Mutating a nanobody against a HicB-like antitoxin

Our target is a HicB-like antitoxin domain-containing protein from Limosilactobacillus.

Here is the target sequence: MDLVTYPAVLTTTENEYRIEFPDLPAANVVDQDLERAQLRARIGLALMIADRLSHFEPVPQPGTVALPDLATNQQEIAVTTDLDQY

And here is the starting nanobody, numbered sequentially along the chain: QVQLVESGGGLVQAGGSLRLSCAASGRTEGIIAMAWFRRAPGKEREFVAAIRFRLGATYYTDSVKGRFTISRDHAKNTVSLQMNSLRPEDTAVYYCAATDFNSHSQKYTESWGQGTRVTVSA

Co-folded model of the target and the binder:
């Protein structure tokens, strides 16, 4: 079990949920279902990190890219994934 | 710290085969991927092949596809590179490398072996 946690911004608009990773934008997800968005974010985060490591590309540490100023429909969340799972 | 030791290099004629091995030791539980890189005389180190340690997915540079096979002995922390149909341009020092993640320190690390020489004569 290799848990890693990255900060993300959850944006809520008209039954749409967007989870965006400032450090790893390729892992961003959009979904109409919150629980599905969170699951896809955990999976996508792990896959993106493992892909970079498998190609010996740098992986930014969590918090390397600052979060933006958050709008009223946005909140900071922490996304934890298991690099052993995916 | 992960320590990597390569073996299996040598002299071989074009068209021949060699099998390289890389043994990982030390803090190996966090290894995500292992890979082979090579450096030809006067050139920069280039990627050859990698394997995702748990899932077994493999990646190859185009010039070795169909000729080289990377594999993992999942009972040991060892990867191998089977090199078939060798060509003079495959002549290089081959380096084993590993990437790992330490969940306690939250750090990503690369480790490199010392290299093993492969010479392919015409």
């Amino acid at each position: 079990m290799d848990l890693v946690t990255y900060p993300a911004v959850l944006t809520t608009t008209e039954n749409e949920y967007r989870i965006e990773f400032p450090d790893l934008p390729a892992a961003n997800v959009v979904d109409q279902d919150l629980e599905r968005a969170q699951l896809r974010a955990r999976i996508g985060l792990a896959l993106m990190i493992a892909d970079r490591l498998s190609h010996f590309e740098p992986v930014p540490q969590p918090g390397t890219v600052a979060l933006p100023d958050l709008a009223t429909n946005q909140q900071e969340i922490a996304v934890t994934t298991d690099l052993d799972q995916y | 710290q992960v320590q990597l030791v390569e073996s299996g290099g040598g002299l071989v004629q074009a068209g021949g085969s060699l099998r390289l091995s890389c043994a990982a030791s030390g803090r190996t539980e966090g290894i995500i991927a292992m890979a082979w890189f090579r450096r030809a005389p006067g050139k920069e180190r280039e990627f050859v092949a990698a394997i995702r340690f748990r899932l077994g997915a493999t990646y190859y540079t185009d010039s070795v596809k169909g000729r080289f096979t990377i594999s993992r002995d999942h009972a040991k922390n060892t990867v191998s590179l089977q090199m078939n149909s060798l060509r003079p341009e495959d002549t290089a020092v081959y380096y084993c490398a590993a990437t790992d993640f330490n969940s306690h320190s939250q750090k990503y690390t690369e480790s490199w072996g010392q290299g093993t020489r492969v010479t392919v004569s015409a």

Every structure and change in binding I describe is a computed prediction, not a measurement.

If we introduce E110D into the binder, predicted binding stays about the same. In CDR3, E110 rests against the target's F56, and the shorter aspartate hardly reaches that ring. Other contacts shift too, but this one seems dispensable. We keep the starting design.

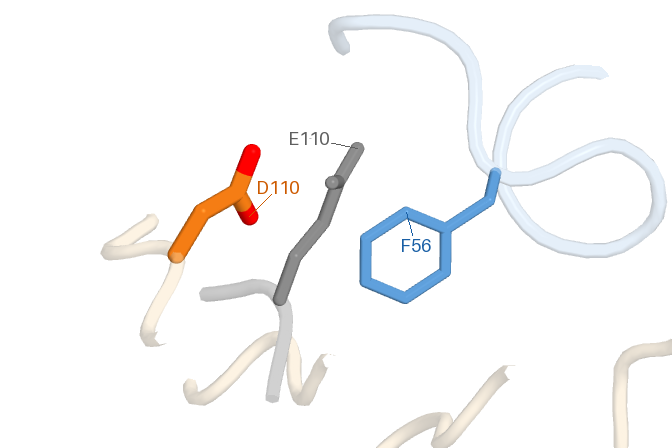
E110D beside target F56, with the old side chain in gray, the new one in orange and the target in blue. Each close-up shows one of several predicted models, with close polar atoms joined by dashes; some don't hold up in repeat predictions, and the text doesn't count them.

Following Q106I, predicted affinity falls sharply. The CDR3 glutamine hydrogen-bonds to the backbone of target L3, and the mutant has no reliable bound structure. Isoleucine cannot make that bond, though the trouble may instead be how its branched side chain fits the loop.

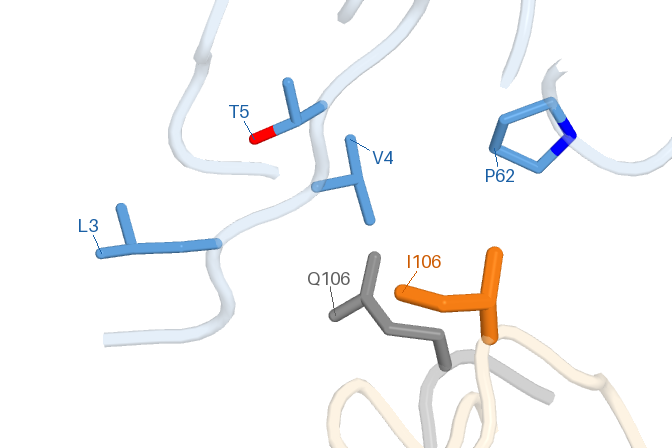
Q106I with target L3, V4, T5 and P62.

The A98W mutant is expected to be less able to bind. Binder A98, in CDR3, only grazes target F56. We cannot place the tryptophan with confidence, but there is probably too little room for it.

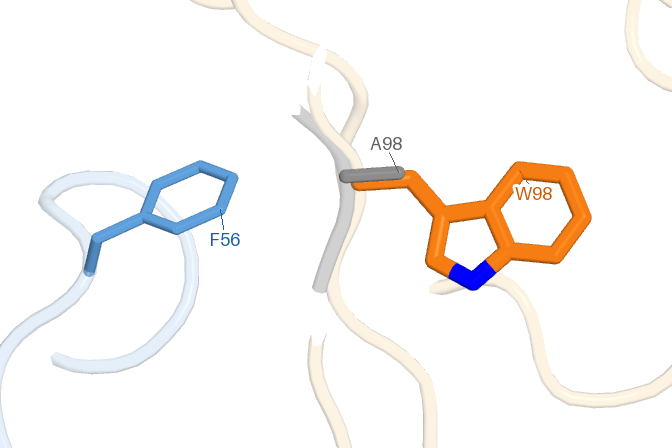
A98W next to target F56.

Should we make Y108G, modelled recognition of the target deteriorates badly. This CDR3 tyrosine hydrogen-bonds to target Y6 and lies against I49, L53 and V59. The mutant's pose is uncertain, but glycine presumably leaves that hydrophobic patch uncovered.

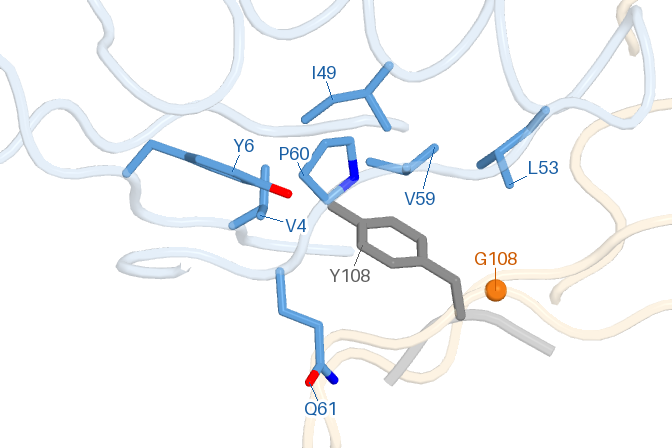
Y108G with target residues including Y6, I49, L53 and V59.

For G30R together with A35Y, the prediction is a setback. In CDR1, G30 only brushes target D2, while A35 sits against target F56. Tyrosine may crowd that ring, but with two mutations and no dependable structure, we cannot assign the blame.

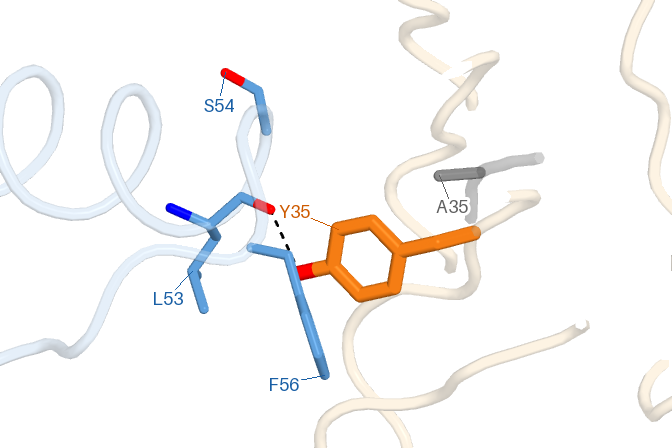
A35Y with target L53, S54 and F56.

If A50Q goes into the binder's CDR2, binding is predicted to weaken greatly. The alanine makes only glancing contact with target S54, and the mutant finds no convincing pose. So slight a contact explains little, though glutamine may simply need more space.

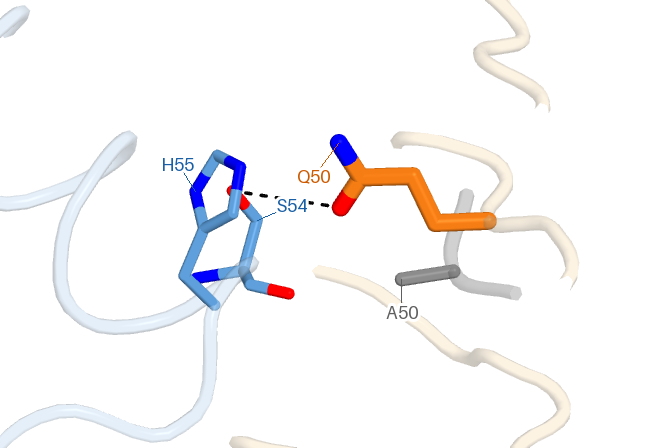
Binder mutation A50Q near target S54 and H55.

After E29D, computed affinity is maintained. Both acidic side chains, on the edge of the interface in CDR1, scarcely meet target D2, so length seems to matter little here. We do not carry the mutation forward.

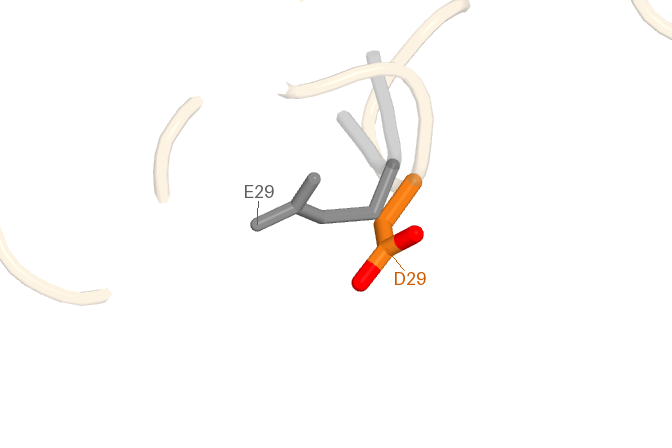
E29D, with no target residue close enough to be drawn.

The Y59L mutant is expected to bind about as well as the best design so far. In CDR2, Y59 leans on target S54 and H55, and leucine keeps only the H55 contact. An aromatic ring appears optional, but with nothing gained, the tyrosine stays.

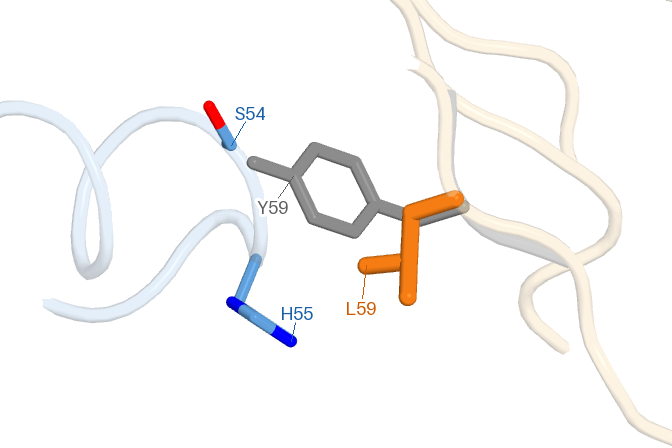
Y59L with target S54 and H55.

Should F101R be made, predicted recognition deteriorates. This CDR3 phenylalanine touches target D2, V4 and L83, and we have no trustworthy placement for the arginine. You might expect it to pair with D2, but a charged group is probably a poor partner for the valine and leucine.

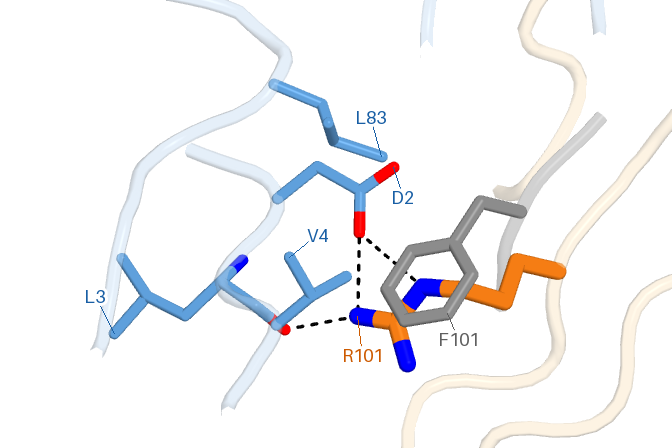
F101R with target D2, L3, V4 and L83.

The computed verdict on A98L is a large setback. Again we replace the CDR3 alanine that skims target F56, and again no clear pose emerges. Since leucine and tryptophan both lose, this position likely needs to stay small.

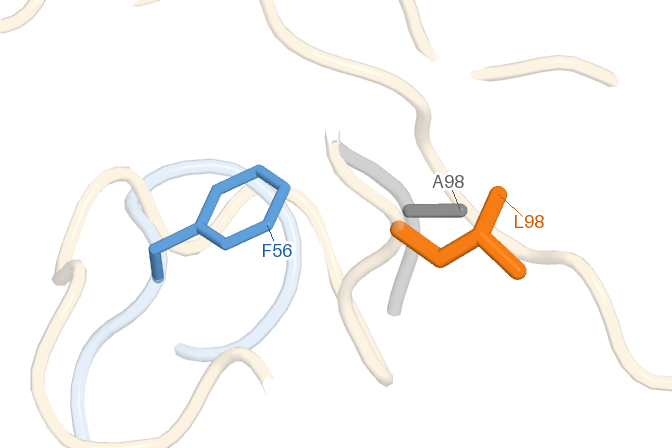
A98L laid onto the earlier design's pose, beside target F56.

If we introduce T99F, predicted binding becomes much weaker. The CDR3 threonine hydrogen-bonds to the backbone of target L53 and nestles against L53 and F56. The new contacts are uncertain, but phenylalanine lacks the hydroxyl and may be too large for the site.

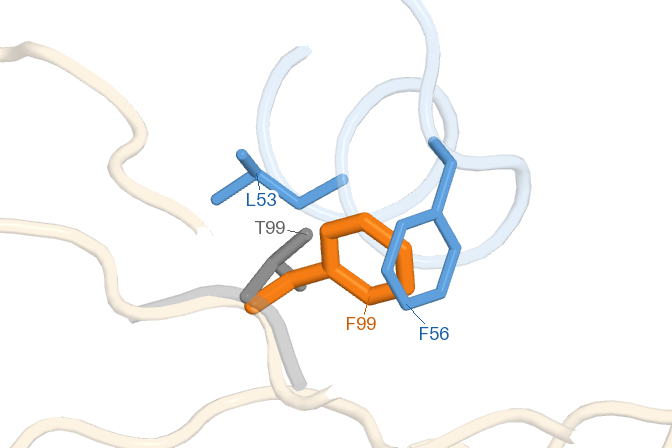
T99F laid onto the earlier design's pose, with target L53 and F56.

Following I32R and R52I together, modelled affinity drops steeply. I32, in CDR1, contacts target A50, L53 and L83. R52, in CDR2, touches target A50 and hydrogen-bonds to the backbone of L83 and Y86. The pair plausibly puts charge on a greasy surface while removing hydrogen bonds, but no reliable pose confirms it, and either mutation could be responsible.

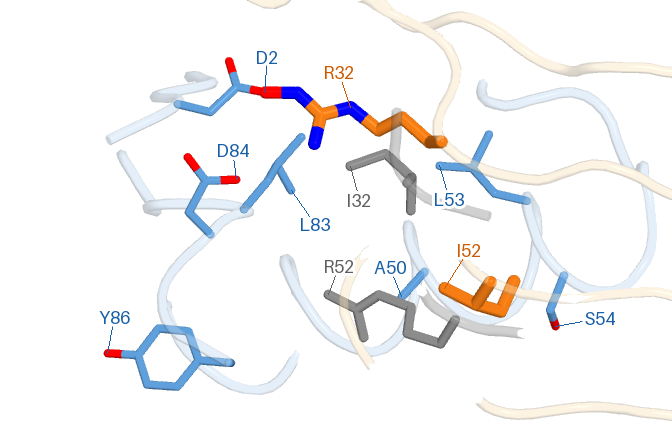
I32R and R52I with target residues including A50, L53, L83 and Y86.

The A97V mutant is predicted to bind less well. A97, at the base of CDR3, lies directly against target F56. Valine's placement is unresolved, but even two extra methyl groups may crowd the ring.

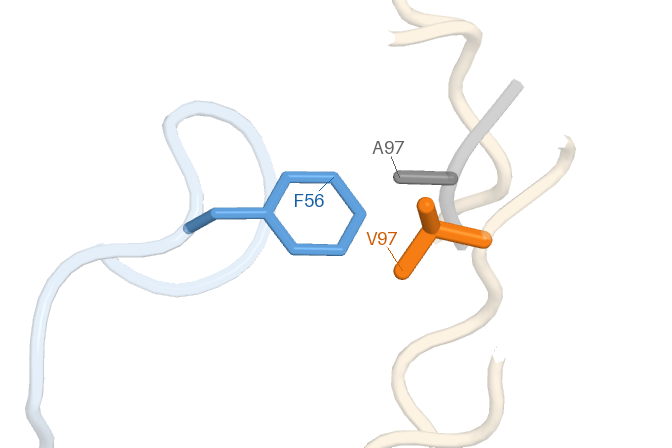
A97V beside target F56.

Should we make Y108V, recognition is expected to suffer severely. We give up the CDR3 tyrosine's hydrogen bond to target Y6 and its ring against I49, L53 and V59, and get no settled pose in return. Being hydrophobic is apparently not enough without the reach of a ring.

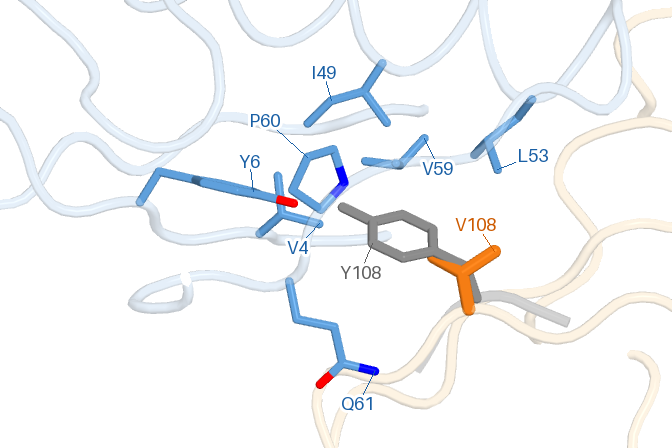
Y108V with target residues including Y6, I49, L53 and V59.

For A33V, the prediction is an improvement. In CDR1, the alanine touches target S54, whereas valine reaches L53 and F56, probably filling a little hydrophobic space. Contacts shift elsewhere too: binder Y59 gains a hydrogen bond to target S54, and binder T99 loses its hold on target L53. This mutant replaces the starting sequence as the best design so far.

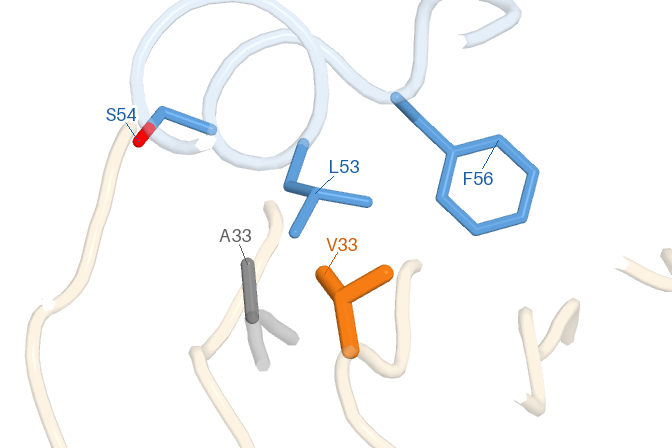
A33V with target L53, S54 and F56.

If we add R52M and S103Y to that design, predicted binding weakens greatly. Binder R52 now rests on target L53 and still bonds to the backbone of L83 and Y86, while S103, in CDR3, hardly meets target D2 and L3. The mutant cannot be placed reliably. Losing arginine's hydrogen bond donors would fit both R52 mutants, but each carries a second mutation.

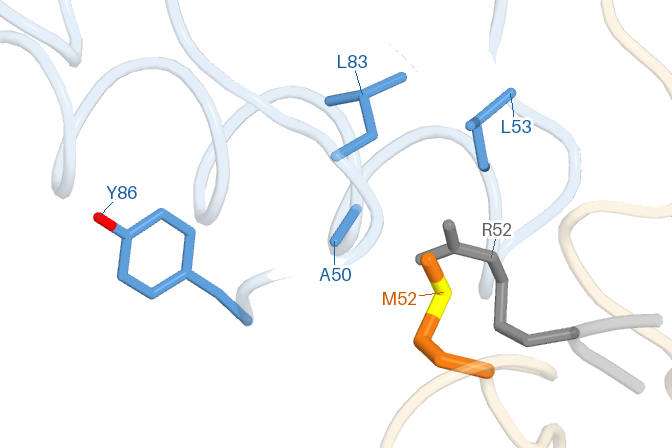
R52M with target A50, L53, L83 and Y86.

Following T58P and Y108F, predicted affinity rises above that of the best design so far. Binder position 58, in CDR2, makes no lasting target contact before or after. At binder position 108, phenylalanine gives up the hydrogen bond to target Y6 and adds contacts with V4 and L83. It keeps those the tyrosine has by now with V59 and Q61, including a hydrogen bond from its own backbone to Q61. A plain ring may suit this largely nonpolar patch, though proline could also contribute by stiffening its loop. We carry both mutations forward.

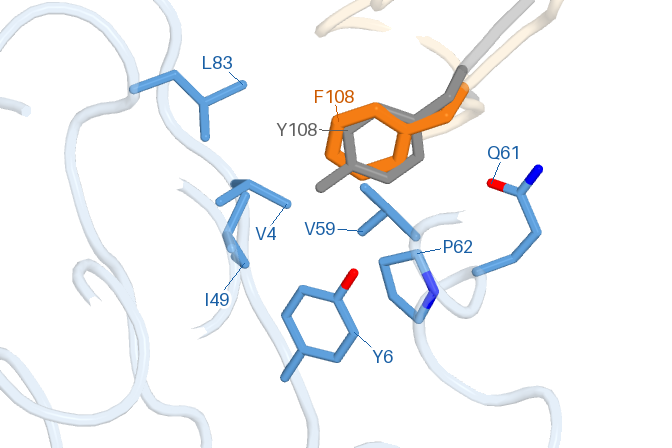
Y108F with target residues including V4, Y6, V59, Q61 and L83.

The F108R mutant is expected to be far less able to bind. It removes the CDR3 ring from target V4, V59, Q61 and L83, and leaves no credible pose. Arginine has length, but its charge is probably costly to bury here. We keep the phenylalanine.

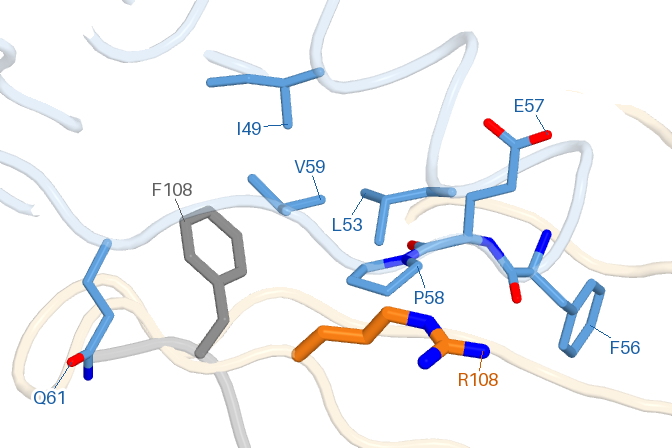
F108R with target residues including I49, L53, V59 and Q61.

Should we make Q106G, modelled recognition improves greatly. At this stage the CDR3 glutamine hydrogen-bonds to the backbone of target L3 and T5 and touches V4, whereas glycine merely brushes P62. Elsewhere, binder R52 gains a salt bridge to target D2, binder I32 picks up target D2 and L83, and binder I32, V33 and R52 lose contact with target L53. Glycine's own contacts do not explain the gain. Its flexibility may let the loop and interface resettle, which would also fit the poor showing of the stiffer isoleucine. We keep this mutation.

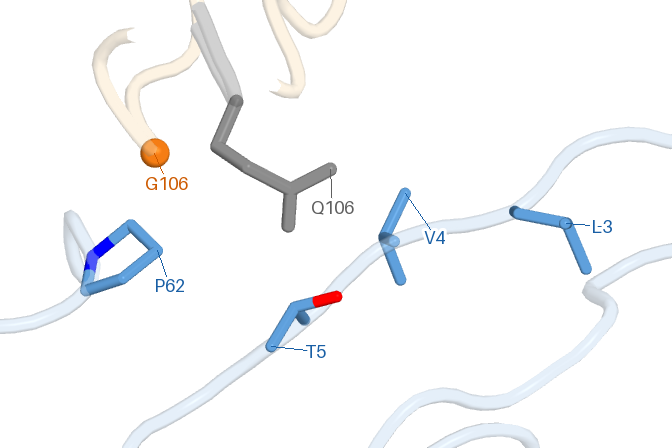
Q106G with target L3, V4, T5 and P62.

That gives us the best design overall, which carries A33V, T58P, Q106G and Y108F and is predicted to bind far better than the start, with a confidently modelled interface.

Here is its sequence: QVQLVESGGGLVQAGGSLRLSCAASGRTEGIIVMAWFRRAPGKEREFVAAIRFRLGAPYYTDSVKGRFTISRDHAKNTVSLQMNSLRPEDTAVYYCAATDFNSHSGKFTESWGQGTRVTVSA

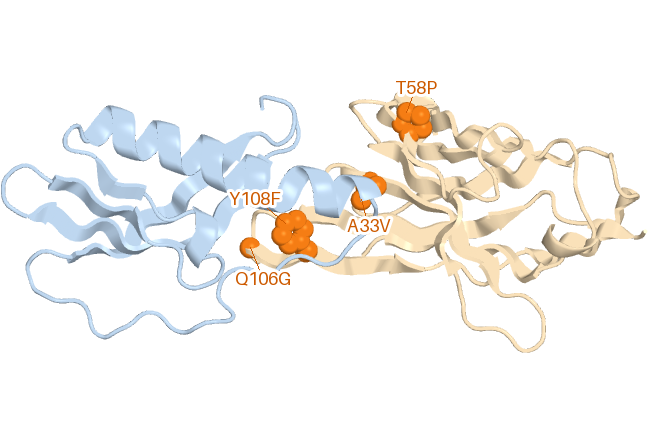
The whole final complex, with the target in pale blue, the binder in pale orange and the side chains that differ from the start as orange spheres.

So what does this target want from a binder? The predictions favor an aromatic ring at binder position 108, where phenylalanine ends up among target V4, Y6, L53, V59, Q61 and P62, and where glycine, valine and arginine all fare far worse. They also prefer a ring to arginine at binder position 101, which finishes against target V4 and T5.

Around target F56, they favor a snug pocket built from binder V33, A35, F37, A97 and E110. Valine is welcome at 33, but 97 and its neighbor 98 do best as alanine, and the larger side chains tried at binder positions 50 and 99 are ones to avoid. The best design also retains binder R52, in salt bridges with target D2 and D84, and binder R54, paired with D2, although neither arginine is tested alone.

Binder positions 29, 59 and 110 tolerate the modest changes tried, and position 106 does best as glycine, even at the price of hydrogen bonds. In short, the predictions favor rings on the hydrophobic patch, small side chains in the tight spots near target F56, positive charge facing the aspartates and away from the nonpolar surface, and some freedom in CDR3.